The target is ribonuclease HI from Pasteurella multocida.

Target sequence: MQKQIEIFTDGSCLGNPGPGGIGVLLRYKQHEKQISAGYFLTTNNRMELRAVIEALNTLKEPCSVTLHSDSQYMKNGITKWIFNWKKNNWKASTGKPVKNQDLWIQLDQAIQRHHINWQWVKGHSGHIENEICDQLAKAGAENPTLQDVGYQPE

Starting nanobody, numbered sequentially along the chain: QWQLVESGGGLVQAGGSLRLSCTASGFALSKAVNGWYRQTAGNEREWVAFINRNGNTAYADSVKGRFTISRDNAKNTVYLQMNSLKPEDTAVYYCATYSRELGGKVSWGQGTPVTVSS

This is the structural model for those sequences.
Amino acid sequence: MQKQIEIFTDGSCLGNPGPGGIGVLLRYKQHEKQISAGYFLTTNNRMELRAVIEALNTLKEPCSVTLHSDSQYMKNGITKWIFNWKKNNWKASTGKPVKNQDLWIQLDQAIQRHHINWQWVKGHSGHIENEICDQLAKAGAENPTLQDVGYQPE
Amino acid sequence: QWQLVESGGGLVQAGGSLRLSCTASGFALSKAVNGWYRQTAGNEREWVAFINRNGNTAYADSVKGRFTISRDNAKNTVYLQMNSLKPEDTAVYYCATYSRELGGKVSWGQGTPVTVSS
């Protein structure tokens, strides 16, 4: 039986675009792990995607994951857009790469390694785990140390 | 009330150097992420460099190795040392500051023009 992992994620960005950060809380039984990281120039949507990518990439083996996110952008991508994007070789109707293509490809690869039960939560829900992830993401954004490789300012 | 004031722009020959300064009043740059952007006519502002609260830096690929961002907390000033200047560096340079204490939005200076002649 696969390990049952609970993951909470959040992204934050000052200025948007601007310095951003991710917050992750992973829970396995009584054990918790927190991740906070900051990126010098990015967007809120990229940080939402990257938070999930980094959380899933922490897992050493295939897991059964309950993943909580309040990102409408990610929800729309996962539940609606990704099917046509993959069919169209990750290109928009204009023939250009879909926005944030690099991270969407990475996310698609990461989610296929696990069994994901998505829990789309409303923003401002007041859940303690979401508040922890919000604080971790904001801390990262306020003191970035990484570059968001693949981000191309418009 | 707060403001950012840039200075140090001007006309310089290709291969030359210029040092831009951005001094803040009304808040401490040490509590923020500070950076430089530049803008050419008809284009959006382009990121150049950032410095975080601990002094860690990042640069756009187009300026790596030629430009250096730094901060003097005692003078509440961030600098951009521009070496080996090229005509492509011609732009209006803007100081930018990001802080949750300033509402999470970017704060801009007025801009200082830099012209690099052939």
């Amino acid at each position: 039986m696969q390990k049952q992992i609970e993951i909470f994620t959040d992204g934050s960005c000052l200025g948007n675009p601007g310095p951003g950060g991710i917050g992750v809380l992973l829970r396995y039984k009584q054990h918790e792990k927190q991740i906070s990281a900051g990126y010098f120039l990015t967007t809120n949507n990229r940080m939402e995607l990257r938070a999930v990518i980094e959380a899933l990439n922490t897992l050493k083996e295939p897991c059964s994951v309950t993943l909580h996110s309040d990102s409408q952008y990610m929800k729309n991508g996962i539940t609606k857009w990704i099917f046509n994007w993959k069919k169209n070789n990750w290109k928009a109707s204009t023939g250009k790469p879909v926005k944030n293509q690099d991270l969407w490809i990475q996310l698609d690869q990461a989610i296929q390694r696990h069994h994901i039960n998505w829990q789309w939560v409303k923003g401002h829900s007041g859940h303690i785990e979401n508040e922890i992830c919000d604080q971790l993401a904001k801390a990262g954004a306020e003191n970035p140390t990484l570059q968001d490789v693949g981000y191309q300012p418009e | 009330q707060w403001q950012l004031v840039e200075s140090g722009g001007g006309l310089v020959q290709a291969g030359g150097s210029l040092r831009l300064s951005c001094t803040a009043s009304g808040f401490a740059l040490s509590k923020a992420v500070n950076g430089w952007y530049r803008q050419t006519a008809g284009n959006e502002r382009e990121w150049v460099a950032f410095i975080n609260r601990n002094g860690n830096t990042a640069y756009a690929d187009s300026v790596k190795g030629r430009f250096t961002i730094s901060r003097d907390n005692a003078k509440n000033t961030v600098y951009l040392q521009m070496n080996s200047l090229k005509p492509e560096d011609t732009a209006v340079y803007y100081c930018a500051t990001y802080s949750r204490e300033l509402g999470g939005k970017v704060s801009w200076g007025q801009g200082t023009p830099v012209t690099v002649s052939s």

Every structure and binding outcome described here is computed, not measured.

Q: What happens with Y98->L in the nanobody's CDR3?

A: Predicted affinity decreases sharply, and the starting design remains the incumbent, the best so far. Y98 rests on the target loop at L14, G15, G18 and P19, whereas the leucine candidate has no reliable placement. This loop may need a broad, flat ring against it.

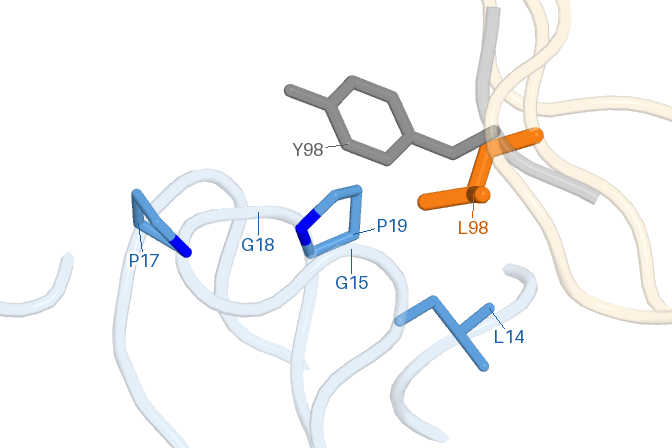
Y98->L beside target L14, G15, G18 and P19, with the old side chain gray, the new one orange and the target blue. Dashes in these pictures mark polar contacts in a single prediction; the text goes by what most predictions agree on, which may be fewer bonds.

Q: How does N52->L in CDR2 fare?

A: It is far inferior by the score. N52 touches target F40, N143 and P144, hydrogen bonding to N143 and the P144 backbone. Leucine's side chain cannot make those bonds and is bulkier, which may be why the predicted complex becomes uncertain.

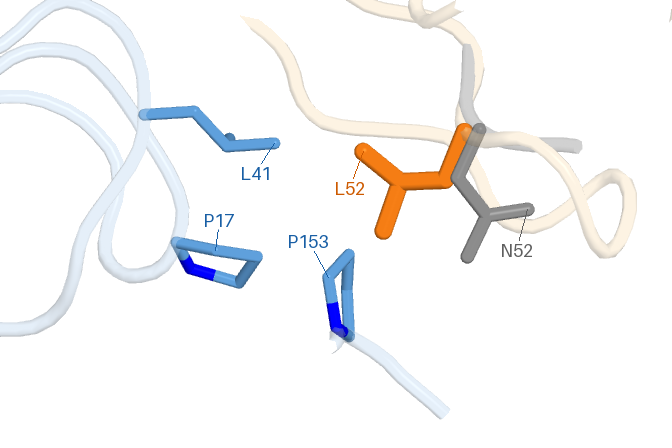
N52->L near target P17, L41 and P153, with the old binder overlaid on the new pose.

Q: What does R100->Y in CDR3 do?

A: Predicted affinity increases greatly, and this candidate becomes the incumbent. R100 lies against target L14, K138 and E142, with its positive charge close to that of K138. Tyrosine keeps those neighbors, adds target A141, and hydrogen bonds to S12 and, through its own backbone, to E142. Relief of charge repulsion and a better fit probably both contribute.

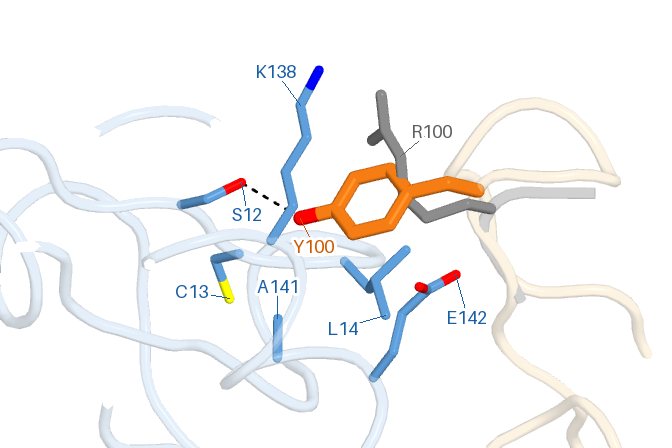
R100->Y among target S12, L14, K138, A141 and E142.

Q: What if F50->E and R53->K are made together in CDR2?

A: The score is essentially unchanged, so neither is kept. F50 covers target P19, F40 and L41, while glutamate meets only F40. Lysine preserves arginine's salt bridge to target E142, and nanobody E44 gains contact with target E154. The phenyl ring appears dispensable in this combination.

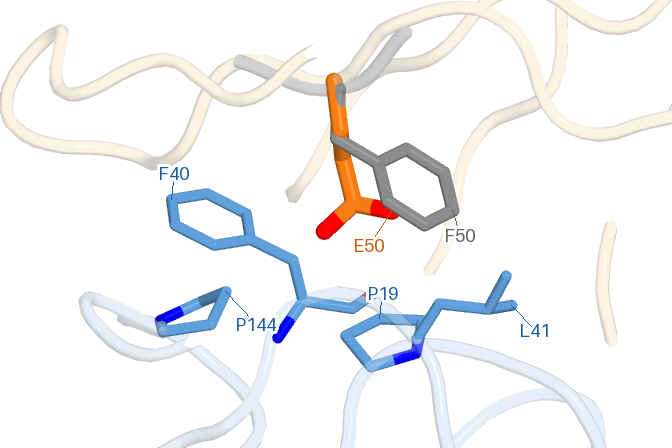
F50->E facing target P19, F40, L41 and P144.

Q: How does the score respond to N54->G in CDR2?

A: It stays about level, and the incumbent stands. N54 only grazes target N143, and glycine bonds to that residue through its backbone, so there seems little side-chain contact to lose.

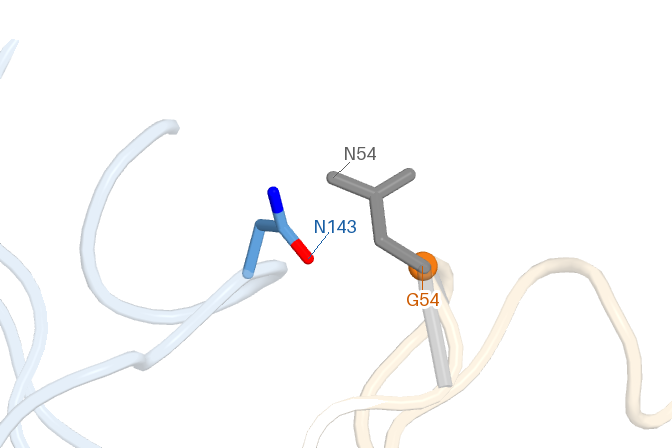
N54->G next to target N143.

Q: What is the effect of N52->H?

A: Predicted affinity decreases steeply. Asparagine's hydrogen bonds to target N143 and P144 give way to a complex that cannot be modelled with confidence. Histidine can also form hydrogen bonds, so size or geometry is a likelier problem than polarity.

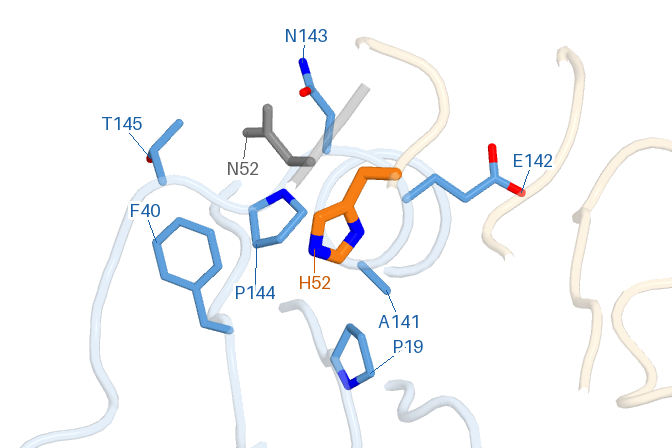
N52->H near target F40, E142, N143 and P144.

Q: What comes of combining F50->W, Y100->N and G104->Y?

A: The candidate is far inferior by the score and has no dependable pose. It enlarges the ring facing target P19, F40 and L41, removes the ring beside L14 and K138, and replaces a glycine whose backbone bonds to target G15. Any of these could be responsible.

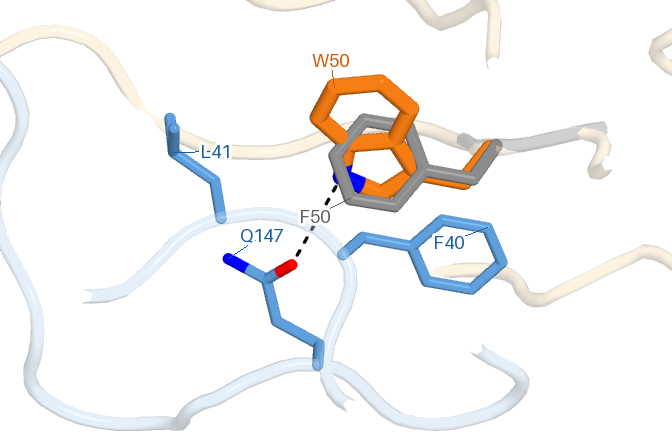
F50->W near target F40, L41 and Q147, with the old binder overlaid on the new pose.

Q: And N52->Q with T57->I and S99->W?

A: A large decrease in predicted affinity follows, again without a trustworthy placement. In the incumbent, T57 merely brushes target F40, and S99 brushes target L14 and E142. The result fits a size limit at nanobody position 52, though glutamine is not tested alone.

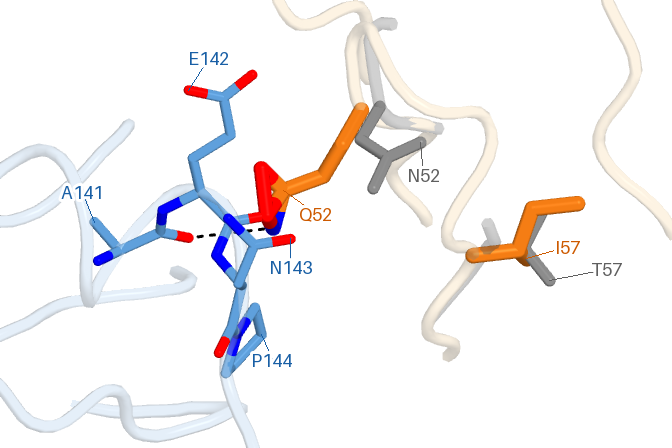
N52->Q and T57->I near target A141 to P144, with the old binder overlaid on the new pose.

Q: How do N52->G and R53->K perform as a pair?

A: They are superior by the score, and both carry forward. Glycine gives up asparagine's hydrogen bonds and only skims target E142 and P144. However, K53 keeps the salt bridge to target E142 and adds a backbone-to-backbone bond with it, while nanobody N54 now packs against and bonds to target N143. Nanobody V33 loses target P144, and Y100 loses its backbone bond to E142. Glycine may let CDR2 settle differently, but its share is not isolated.

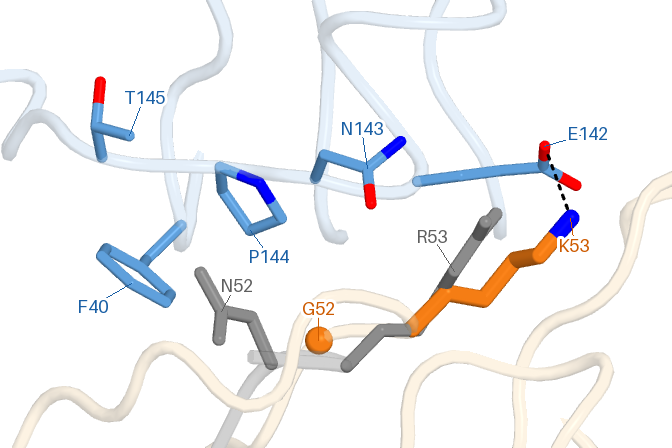
N52->G and R53->K beside target F40, E142, N143 and P144.

Q: What follows from F50->E, Y98->F and E101->R?

A: Predicted affinity increases, and all three enter the incumbent. E50 retains only target F40 of the ring's former partners, and nanobody N56 joins it there. F98 still covers target L14, G15 and P19, but no longer G18. Nanobody position 101 makes no lasting contact before or after. These contacts do not clearly explain the gain.

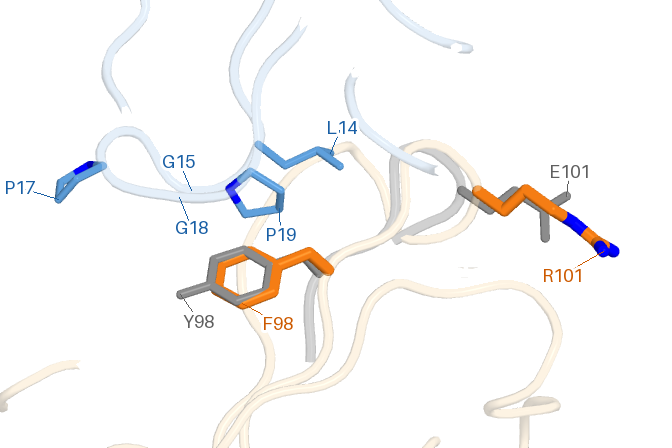
Y98->F and E101->R with target L14, G15, G18 and P19.

Q: Where do E50->F, G52->N and Y100->R leave the design?

A: It is far inferior by the score. F50 regains target P19 and L41, and N52 regains its hydrogen bonds, but K53 and N54 lose backbone-mediated bonds to target E142 and N143. R100 forms a salt bridge with target E142 yet lacks tyrosine's contacts with S12, L14 and A141. Given the earlier single substitution, losing Y100 probably accounts for part of the drop.

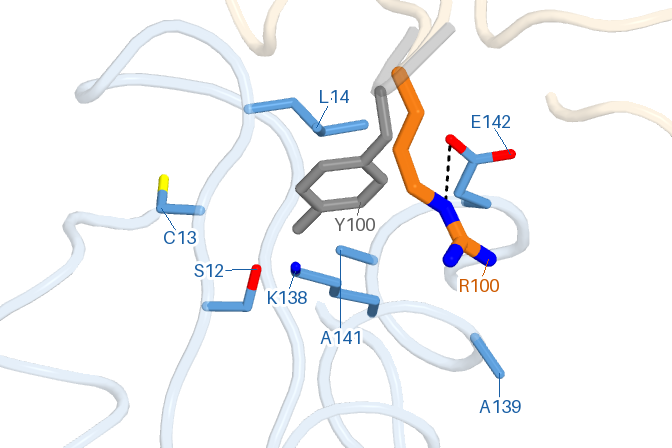
Y100->R among target S12, L14, K138, A141 and E142.

Q: What about K53->N, N54->S and F98->M?

A: Predicted affinity decreases greatly, and the nanobody docks differently. N53 and S54 leave target E142 to P144 and bond to E131, with N53 also reaching Q135. M98 lies on target I132, Q135 and L136, away from the L14 loop. Removing a salt bridge and an aromatic ring together may undermine the original placement.

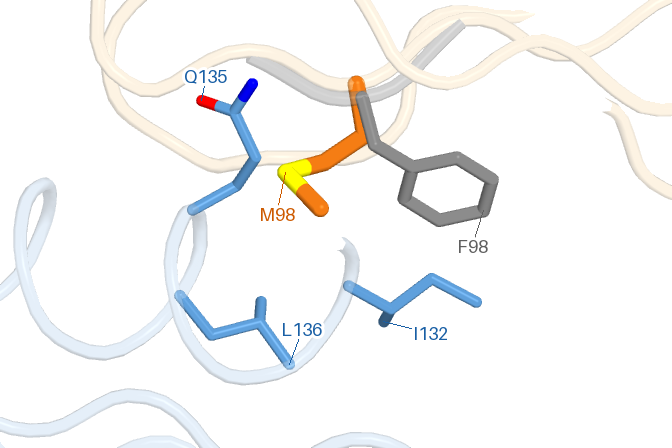
F98->M near target I132, Q135 and L136, with the old binder overlaid on the new pose.

Q: How does G104->L in CDR3 compare with the incumbent?

A: It is inferior by the score. Glycine's backbone bonds to the backbone of target G15, whereas leucine holds no stable contact. A side chain here probably hinders the close approach or conformation that the bond requires.

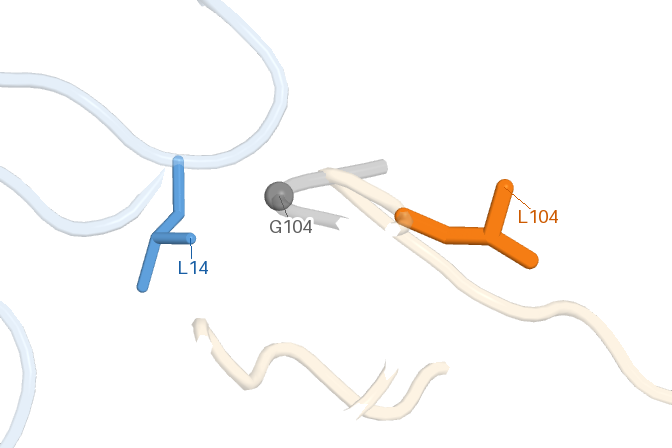
G104->L near target L14.

Q: What results from E50->F, K53->P and N54->S?

A: By the score, this candidate is far inferior. F50 spreads over target G18, P19, F40 and L41, and S54 bonds to target N143. Proline touches target E142 and N143 but, lacking a charge and an amide hydrogen, loses lysine's salt bridge and backbone bond. Although nanobody S99 and R101 pick up E142, N56 loses its bond to target P144, G104 its bond to G15, and Y100 its contact with A141. The added packing apparently cannot compensate.

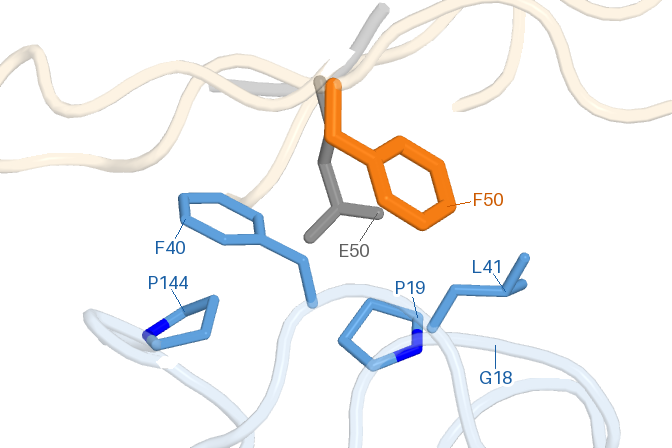
E50->F facing target G18, P19, F40 and L41.

Q: Suppose E50->F comes with K53->R and N54->G?

A: Predicted affinity decreases markedly. R53 keeps lysine's interactions with target E142, and F50 adds target P19 and L41. G54 retains only a backbone bond to target N143, while nanobody N56 loses its contact with target F40 and bond to P144. The two asparagines may matter more than the extra hydrophobic contact.

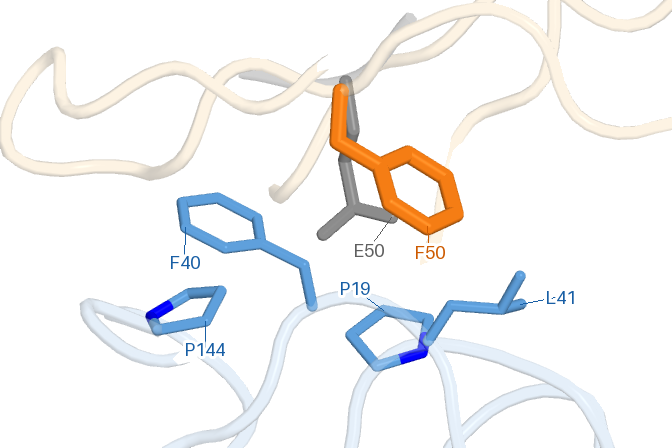
E50->F beside target P19, F40, L41 and P144.

Q: What do G52->N, K53->R and N54->G do together?

A: They are inferior by the score. N52 recovers its bonds to target N143 and P144, but R53 keeps only its salt bridge and G54 scarcely reaches N143. Nanobody N56 loses its bond to target P144 and Y100 its contact with A141, while nanobody V33 and K105 gain target P144 and L14, respectively. Bonds spread along CDR2 seem preferable to bonds concentrated at position 52.

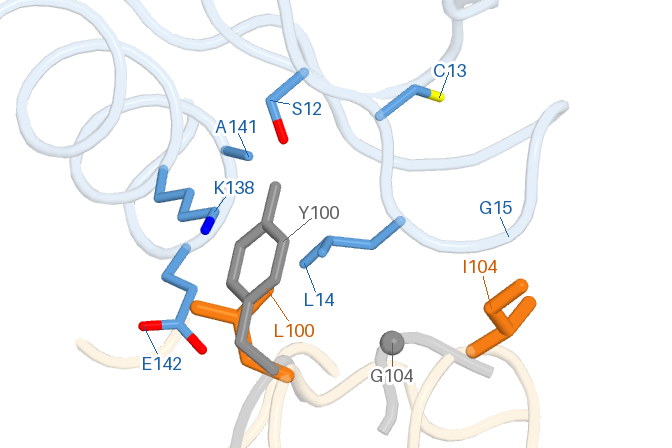
Y100->L and G104->I among target S12, L14, G15, K138 and E142.



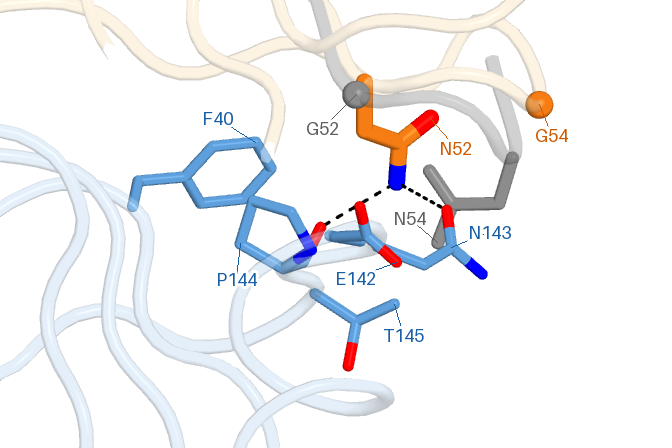
G52->N and N54->G beside target F40, E142, N143 and P144.

The candidate just before that one combines A58->V, Y100->L and G104->I, and its predicted affinity decreases sharply, with no reliable placement. It alters the nanobody's contact with target F40, the ring that bonds to target S12 and the glycine that bonds to target G15, so no single substitution can be blamed.

The best design overall carries F50->E, N52->G, R53->K, Y98->F, R100->Y and E101->R. It is far superior to the start by the score, and its interface is confidently predicted.

Final sequence: QWQLVESGGGLVQAGGSLRLSCTASGFALSKAVNGWYRQTAGNEREWVAEIGKNGNTAYADSVKGRFTISRDNAKNTVYLQMNSLKPEDTAVYYCATFSYRLGGKVSWGQGTPVTVSS

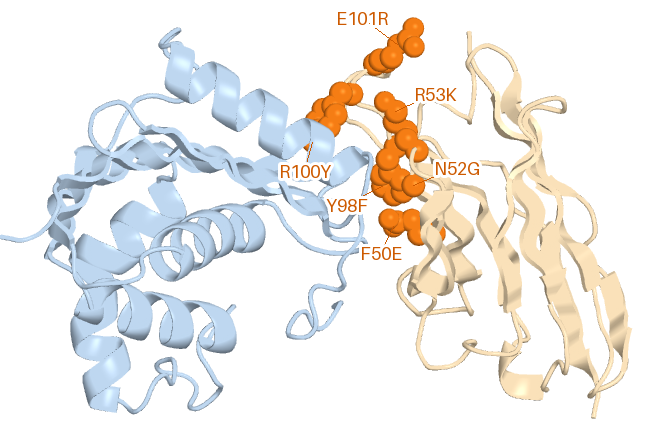
The final complex, with the target pale blue, the nanobody pale orange and the substituted side chains as orange spheres.

The predictions favor two aromatic side chains in CDR3: phenylalanine or tyrosine at 98 against target L14, G15 and P19, and tyrosine at 100 reaching from target S12 to the helix bearing K138 and E142. Glycine at 104 preserves the backbone bond to target G15. In CDR2 they favor glycine at 52, lysine at 53 for target E142, and asparagines at 54 and 56 for target N143 and P144, although this evidence comes from combined substitutions. Nanobody E50, N56 and A58 meet target F40, and framework W47 covers target L41. The predictions argue against bulky residues at nanobody positions 52 and 104, aliphatic replacements at 98, arginine at 100, and trading CDR2's hydrogen bonds for more hydrophobic contact at 50.